The starting design was a 94-residue minibinder that laid its first two helices against a largely helical face of the target, a DUF4359 domain-containing protein from Rosistilla.

Target: MPFKFQTGIVLGGVTVALALTNPTKEDHVRKLAAETLAPYSAEGSDSSLVRIGTAFAESFSDSVVDYHNYLLFSTTTRAGSDERLTLGFFRFVHVEKRSD

Starting design: SAEANVAFAERLYDFARDVAEDVMEQPNPSDRLVTAVTFGIAGSKAFARLVIGDIESDEDLSDEEKEDLKEELRELIRDAKALAKRFRRKVASN

Predicted starting complex, target first:
Amino acid sequence: MPFKFQTGIVLGGVTVALALTNPTKEDHVRKLAAETLAPYSAEGSDSSLVRIGTAFAESFSDSVVDYHNYLLFSTTTRAGSDERLTLGFFRFVHVEKRSD
Amino acid sequence: SAEANVAFAERLYDFARDVAEDVMEQPNPSDRLVTAVTFGIAGSKAFARLVIGDIESDEDLSDEEKEDLKEELRELIRDAKALAKRFRRKVASN
Repeated sequence: MPFKFQTGIVLGGVTVALALTNPTKEDHVRKLAAETLAPYSAEGSDSSLVRIGTAFAESFSDSVVDYHNYLLFSTTTRAGSDERLTLGFFRFVHVEKRSD
Repeated sequence: SAEANVAFAERLYDFARDVAEDVMEQPNPSDRLVTAVTFGIAGSKAFARLVIGDIESDEDLSDEEKEDLKEELRELIRDAKALAKRFRRKVASN
């Protein structure tokens, strides 16, 4: 009997942790833009042009995706579409589409 | 390097083109989305122009190298203009 109560406390704690670490739209957009530009991020360049281009890619991504908060996890889709682009949970964002 | 900046500009254009093509497949895209894509294509052109300016001021490039790289960006700009026109026509036909 007591082990069911301890399980409830652990599950409650995990639920709160997942909710508090659910990635934001900005987190999803940043990851989506980074994956899109991945071939060029390997150069390690910190030039002003790369920063401007990356900011543009993030702004563009933000304007063309919808963010869906499911409390314990989150997704983005292309605006006007149900096709999932990213899945976010526990501070991680996974990009579903290939950027090649 | 200047070649890397040109490749980055091409990747930004490819990103905008891929999104525009996805949106053109939608039967009735929202006005907000149409505006966003139009702005994205225009932004990719603007970035290509910034790269042209950077190439023109590059002291390590010969005049021939500068002209070759700028011509690549001019072609990209022409492609972006054609994409914007095609996008506008396709969306208007819906």

Along the binder's first helix, Phe8, Leu12, Phe15, Ala16 and Val19 covered a mostly hydrophobic strip running from the target's Leu37 and Tyr40 past Phe56 to Phe60 and Val64. On the second helix, the binder's Phe47, Leu50 and Asp54 gathered around the target's Leu49. At the other end, the binder's Asp22 formed a salt bridge with the target's Arg78. All structures and effects described here were computed, and none came from experiment. The starting design served as the current lead until a variant outranked it.

Changing Phe8 to Tyr and Val37 to Thr gave a large predicted loss. The binder's Phe8 had rested against the target's Leu37, Tyr40 and Gly53, while Val37, on the second helix, only grazed the target's Phe60. The variant could not be placed reliably on the target. Both changes put a hydroxyl into nonpolar surroundings, which may have been costly, but their effects could not be separated.

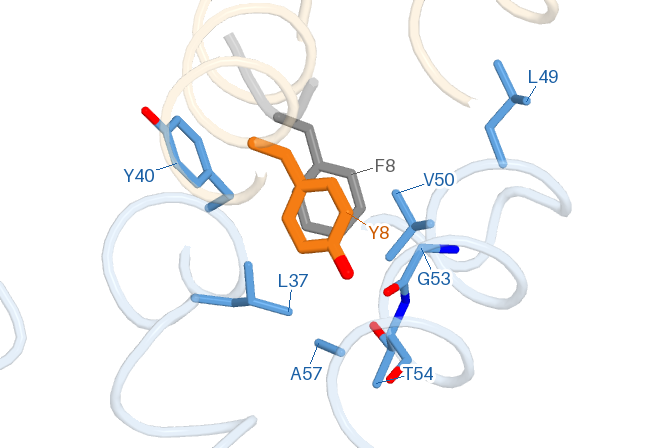
Phe8 to Tyr, overlaid on the earlier pose near the target's Leu37, Tyr40 and Gly53, with the old side chain gray, the new one orange and target residues blue. Only one of the repeated predictions is pictured each time, with dashes for its possible hydrogen bonds; the description keeps to bonds found in a majority of the models.

With Phe47 to Arg and Asp54 to Glu, the design ranked far lower. Both binder residues had touched the target's Leu49, and Phe47 also reached Gly53. No dependable binding mode emerged. Replacing a ring with a charge beside a leucine seemed the likelier cause, though the longer acid may have contributed.

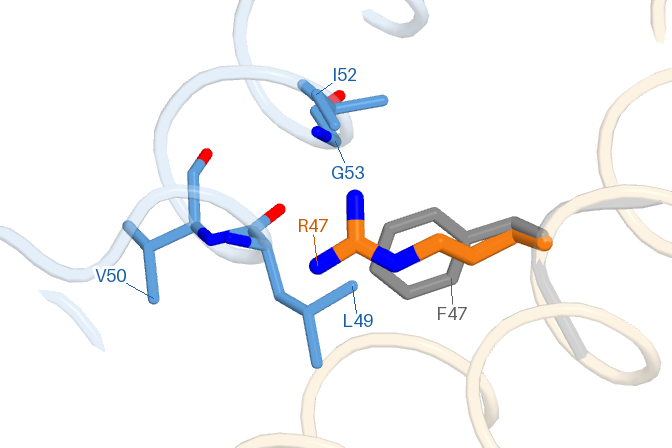
Phe47 to Arg, overlaid on the earlier pose beside the target's Leu49, Ile52 and Gly53.

Arg11 to Phe came out behind in the prediction. This first-helix arginine had only brushed the target's Thr36, whereas the ring settled against Thr36, Leu37 and Tyr40. Elsewhere, however, the binder's Val19 lost contact with the target's Arg78, and the binder's Arg32 lost its hydrogen bond to the backbone of the target's Ser63. The added local packing apparently came at the expense of the fit farther along.

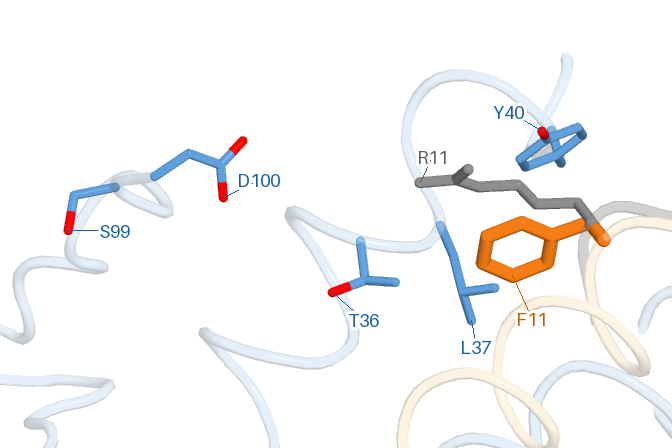
Arg11 to Phe, with the target's Thr36, Leu37 and Tyr40.

Gly40 to Asn together with Phe47 to Val was computed to be strongly unfavorable. The binder's Gly40, on the second helix, had lain just within reach of the target's Phe56 and Phe60. The variant's position was uncertain. Asparagine may have crowded those rings, or valine may have been too short to cover the target's Leu49 and Gly53.

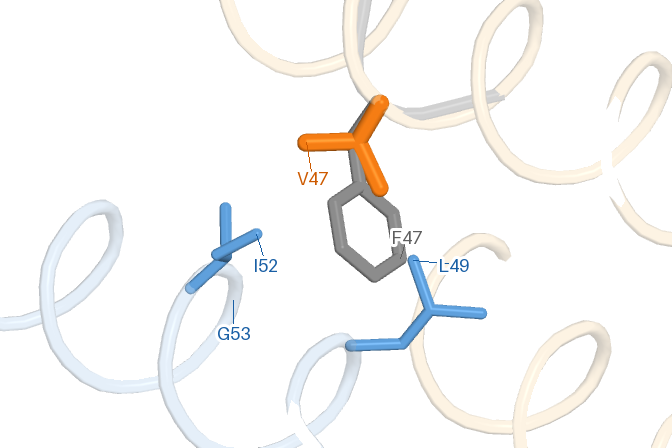
Phe47 to Val, overlaid on the earlier pose with the target's Leu49, Ile52 and Gly53.

Phe8 to Ser, made alone, produced a large predicted loss and left no trustworthy pose. A small polar side chain probably could not fill the hydrophobic space among the target's Leu37, Tyr40 and Gly53.

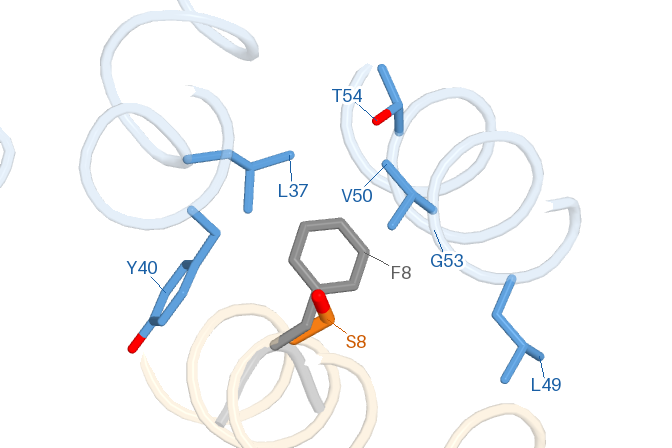
Phe8 to Ser, overlaid on the earlier pose among the target's Leu37, Tyr40 and Gly53.

The variant carrying Ala4 to Lys ranked far lower. Near the start of the first helix, the alanine had made only glancing contact with the target's Glu43. Lysine might have paired with that acid, yet the complex could not be modelled with confidence. The old contact did not explain so large an effect.

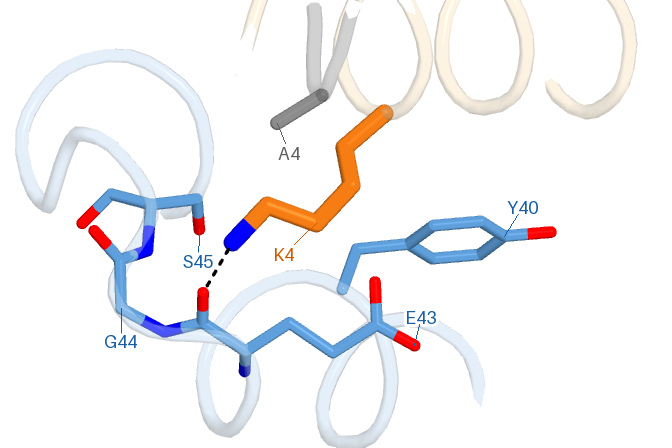
Ala4 to Lys, near the target's Tyr40 and Glu43.

Ala4 to Gly combined with Gly40 to Glu came out far behind in the prediction. Neither binder position had touched the target more than lightly, and the variant found no settled placement. Glycine may have loosened the first helix, or glutamate may have forced bulk and charge against the target's Phe56 and Phe60.

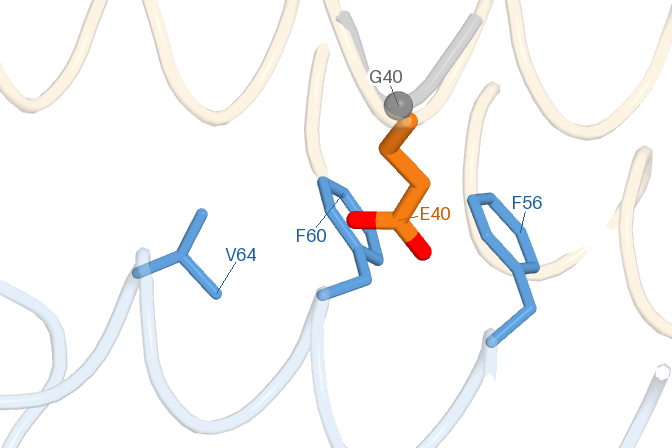
Gly40 to Glu, overlaid on the earlier pose by the target's Phe56, Phe60 and Val64.

A large predicted loss followed Leu12 to Gly and Phe15 to Trp. In the middle of the first helix, Leu12 had lain against the target's Phe56 and Ala57, and Phe15 against Phe60 and Ser61. The new arrangement was unresolved. Removing one central side chain while enlarging its neighbor plausibly spoiled the fit, though neither change was tested alone.

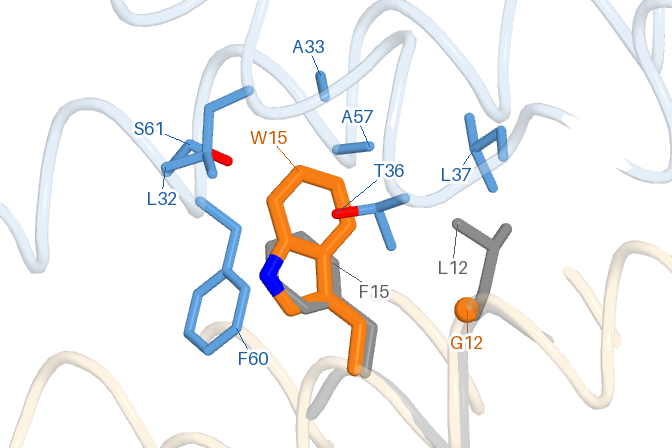
Leu12 to Gly and Phe15 to Trp, overlaid on the earlier pose with the target's Leu37, Ala57, Phe60 and Ser61.

Leu50 to Tyr was computed to be highly unfavorable. This second-helix leucine had nestled against the target's Leu49 and Ile52. With tyrosine there was no reliable pose, perhaps because a longer, rigid ring suited that aliphatic patch poorly.

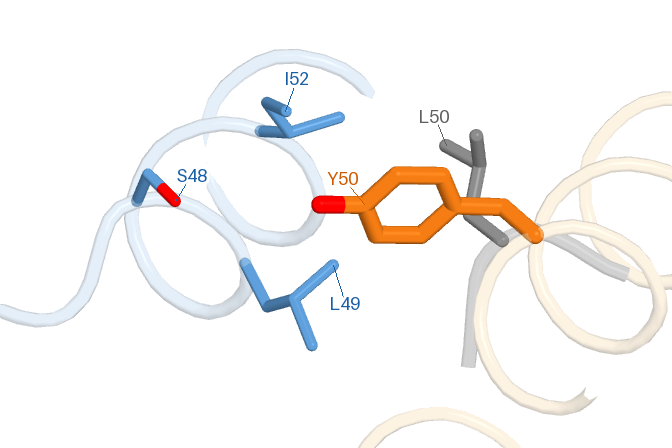
Leu50 to Tyr, overlaid on the earlier pose beside the target's Leu49 and Ile52.

Changing Phe15 to Ile ranked the design far lower, and its placement became doubtful. Isoleucine kept the hydrophobic character, so the result suggested that contact with the target's Phe60 and Ser61 depended on the reach and flat shape of a ring.

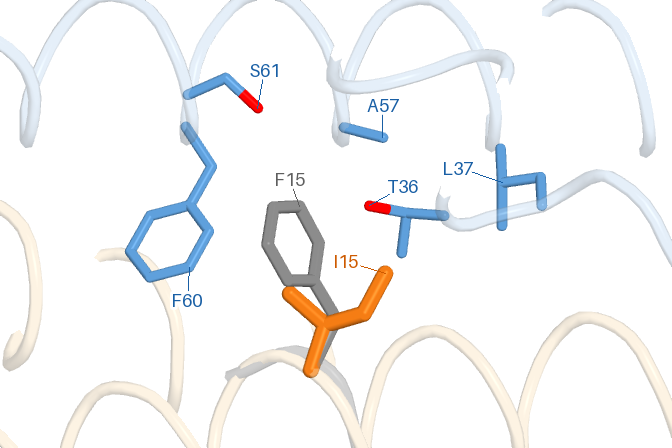
Phe15 to Ile, overlaid on the earlier pose near the target's Phe60 and Ser61.

Phe15 to Leu with Arg32 to Phe also gave a large predicted loss. The pair removed the binder's ring beside the target's Phe60 and the second-helix arginine that had hydrogen-bonded to the backbone of the target's Ser63. No convincing complex resulted, and either change could have been responsible.

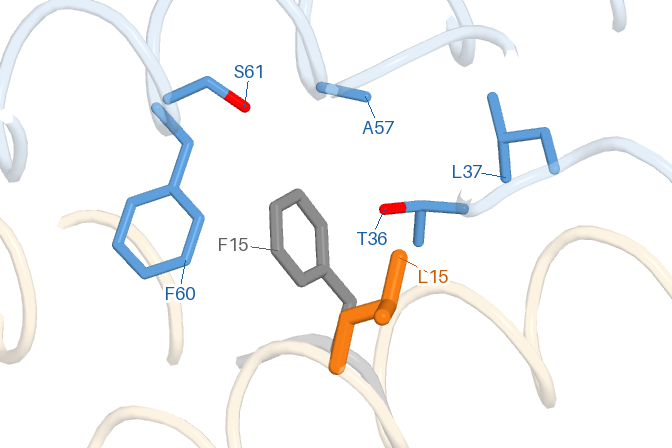
Phe15 to Leu, overlaid on the earlier pose near the target's Ala57, Phe60 and Ser61.

Phe15 to Tyr gave a clear predicted gain. The ring stayed against the target's Phe60 and now met Thr36 too, while the former simple contact with Ser61 became a hydrogen bond. The binder's Leu12 also reached the target's Leu37. Tyrosine probably suited the site because it preserved the aromatic shape and offered a hydroxyl where a polar partner lay close by. This variant became the current lead.

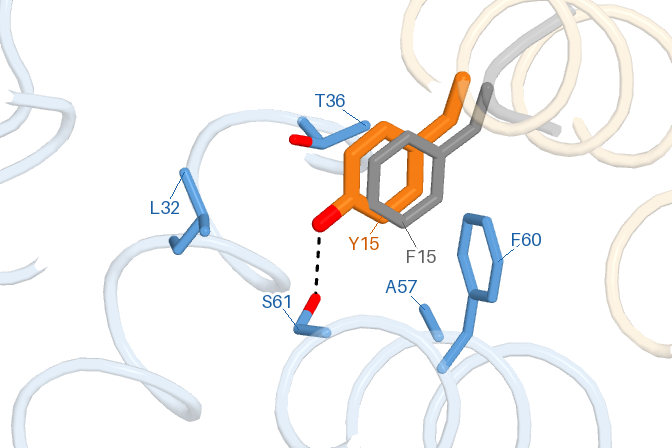
Phe15 to Tyr, with the target's Thr36, Phe60 and Ser61.

On that background, Arg32 to Lys came out far behind in the prediction. In the current lead, the binder's Arg32 no longer held any consistent contact with the target, and lysine kept its charge. The variant nevertheless lacked a dependable pose, which the contacts did not explain.

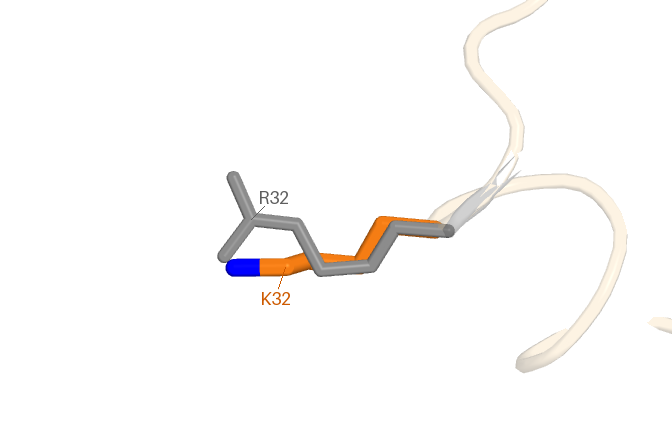
Arg32 to Lys, overlaid on the earlier pose, with no target residue close enough to be drawn.

Ala4 to Val and Phe8 to Tyr together ranked far lower. The binder's Ala4 had skimmed the target's Glu43, and Phe8 now sat against the target's Leu37, Val50 and Gly53. The variant could not be positioned with any certainty. A hydroxyl may have been unwelcome in that nonpolar hollow, but valine, which is less suited to helices than alanine, could also have mattered.

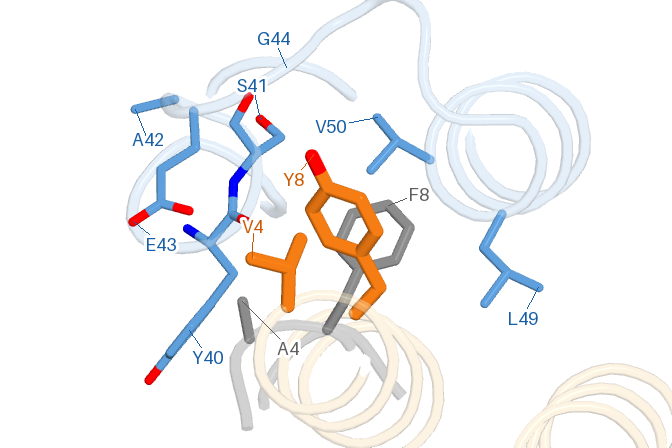
Ala4 to Val and Phe8 to Tyr, overlaid on the earlier pose near the target's Tyr40, Glu43 and Val50.

Ser44 to Thr was computed to be strongly unfavorable. Both side chains, on the binder's second helix, made only slight contact with the target's Phe56, but the binder shifted its pose. The added methyl group may have disturbed how the helix sat, although the local contact gave no clear reason.

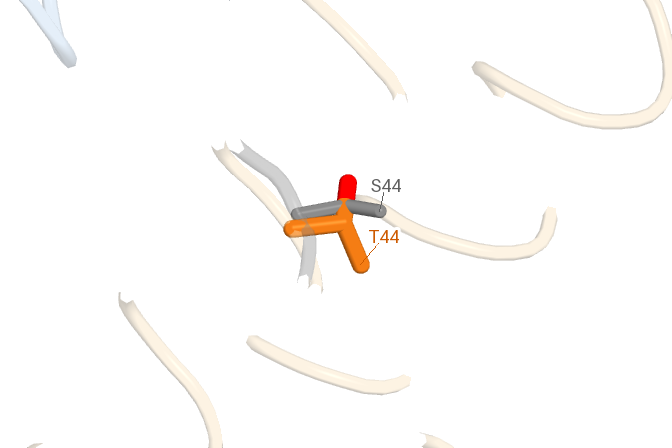
Ser44 to Thr, with the old binder overlaid on the new pose and no target residue close enough to be drawn.

Phe8 to Ile with Phe39 to Asp came out clearly ahead in the prediction. The binder's Ile8 kept contact with the target's Leu37 and Val50, and touched Tyr40 in place of Gly53. On the second helix, Phe39 had grazed the target's Phe56, while Asp39 made no lasting contact. The binder's Ala4 now met the target's Tyr40, and Leu12 gained contact with the target's Ala57. The binder's Arg11 left Tyr40 and formed a hydrogen bond to the backbone of the target's Ala38. A more compact hydrophobic residue may have let the first helix settle better, but neither change could be credited alone. Both were carried into the current lead.

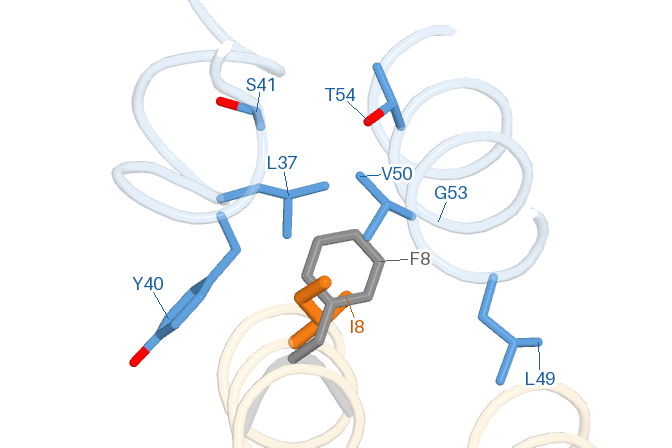
Phe8 to Ile, among the target's Leu37, Tyr40 and Val50.

Arg17 to Leu and Ala80 to Gly left the ranking essentially unchanged. These binder positions, on the first and third helices, had no persistent contact with the target before or after, which probably explained the indifference. The binder's Ala16 did lose contact with the target's Phe60. Neither change was kept.

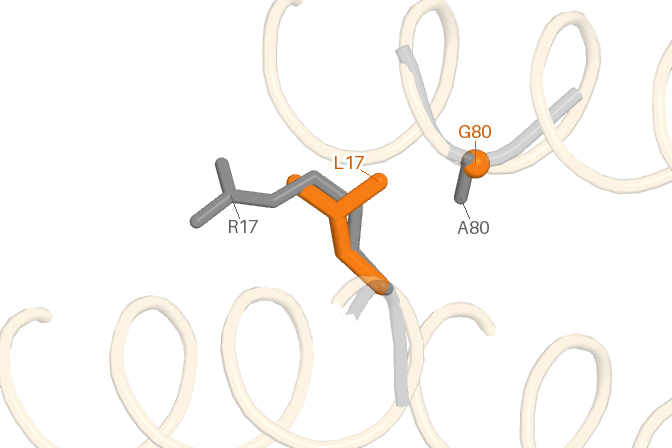
Arg17 to Leu and Ala80 to Gly, with no target residue close enough to be drawn.

The best design overall carried Phe8 to Ile, Phe15 to Tyr and Phe39 to Asp. It ranked far higher than the start, and its interface was predicted with confidence.

Final design: SAEANVAIAERLYDYARDVAEDVMEQPNPSDRLVTAVTDGIAGSKAFARLVIGDIESDEDLSDEEKEDLKEELRELIRDAKALAKRFRRKVASN

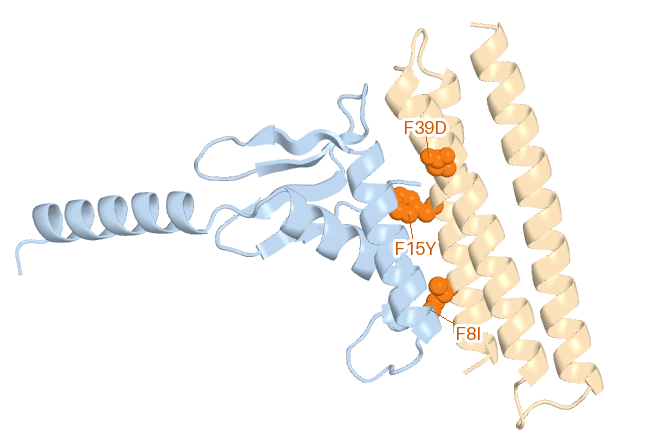
The final complex, with the target pale blue, the binder pale orange and the side chains that differ from the start as orange spheres.

Against this target, the predictions favored a hydrophobic first helix with polar groups placed where they had partners. Binder position 8 did best as isoleucine, introduced alongside Asp39, against the target's Leu37, Tyr40 and Val50. Variants with serine or tyrosine there fell far behind. Position 15 favored tyrosine, which lay against the target's Phe60 and hydrogen-bonded to Ser61, over phenylalanine and aliphatic residues. Between them, the binder's Leu12 covered the target's Leu37, Phe56 and Ala57, and Arg11, which bonded to the target's backbone at Thr36 and Ala38, was preferred to phenylalanine.

The favored design also kept the binder's Phe47 over the target's Leu49, Ile52 and Gly53. At the other end it retained hydrophobic contacts from the binder's Val19 and Leu33 to the target's Val64, the salt bridge from Asp22 to the target's Arg78, and a hydrogen bond from Gln26 to the backbone of the target's Ala79, though these binder positions were never varied. The predictions argued against tyrosine at binder position 50 and for keeping the binder's Ala4, Arg32, Gly40 and Ser44. Every variant that altered one of those ranked far lower, some with a second change present, so a light or absent contact did not mean a position was free to change.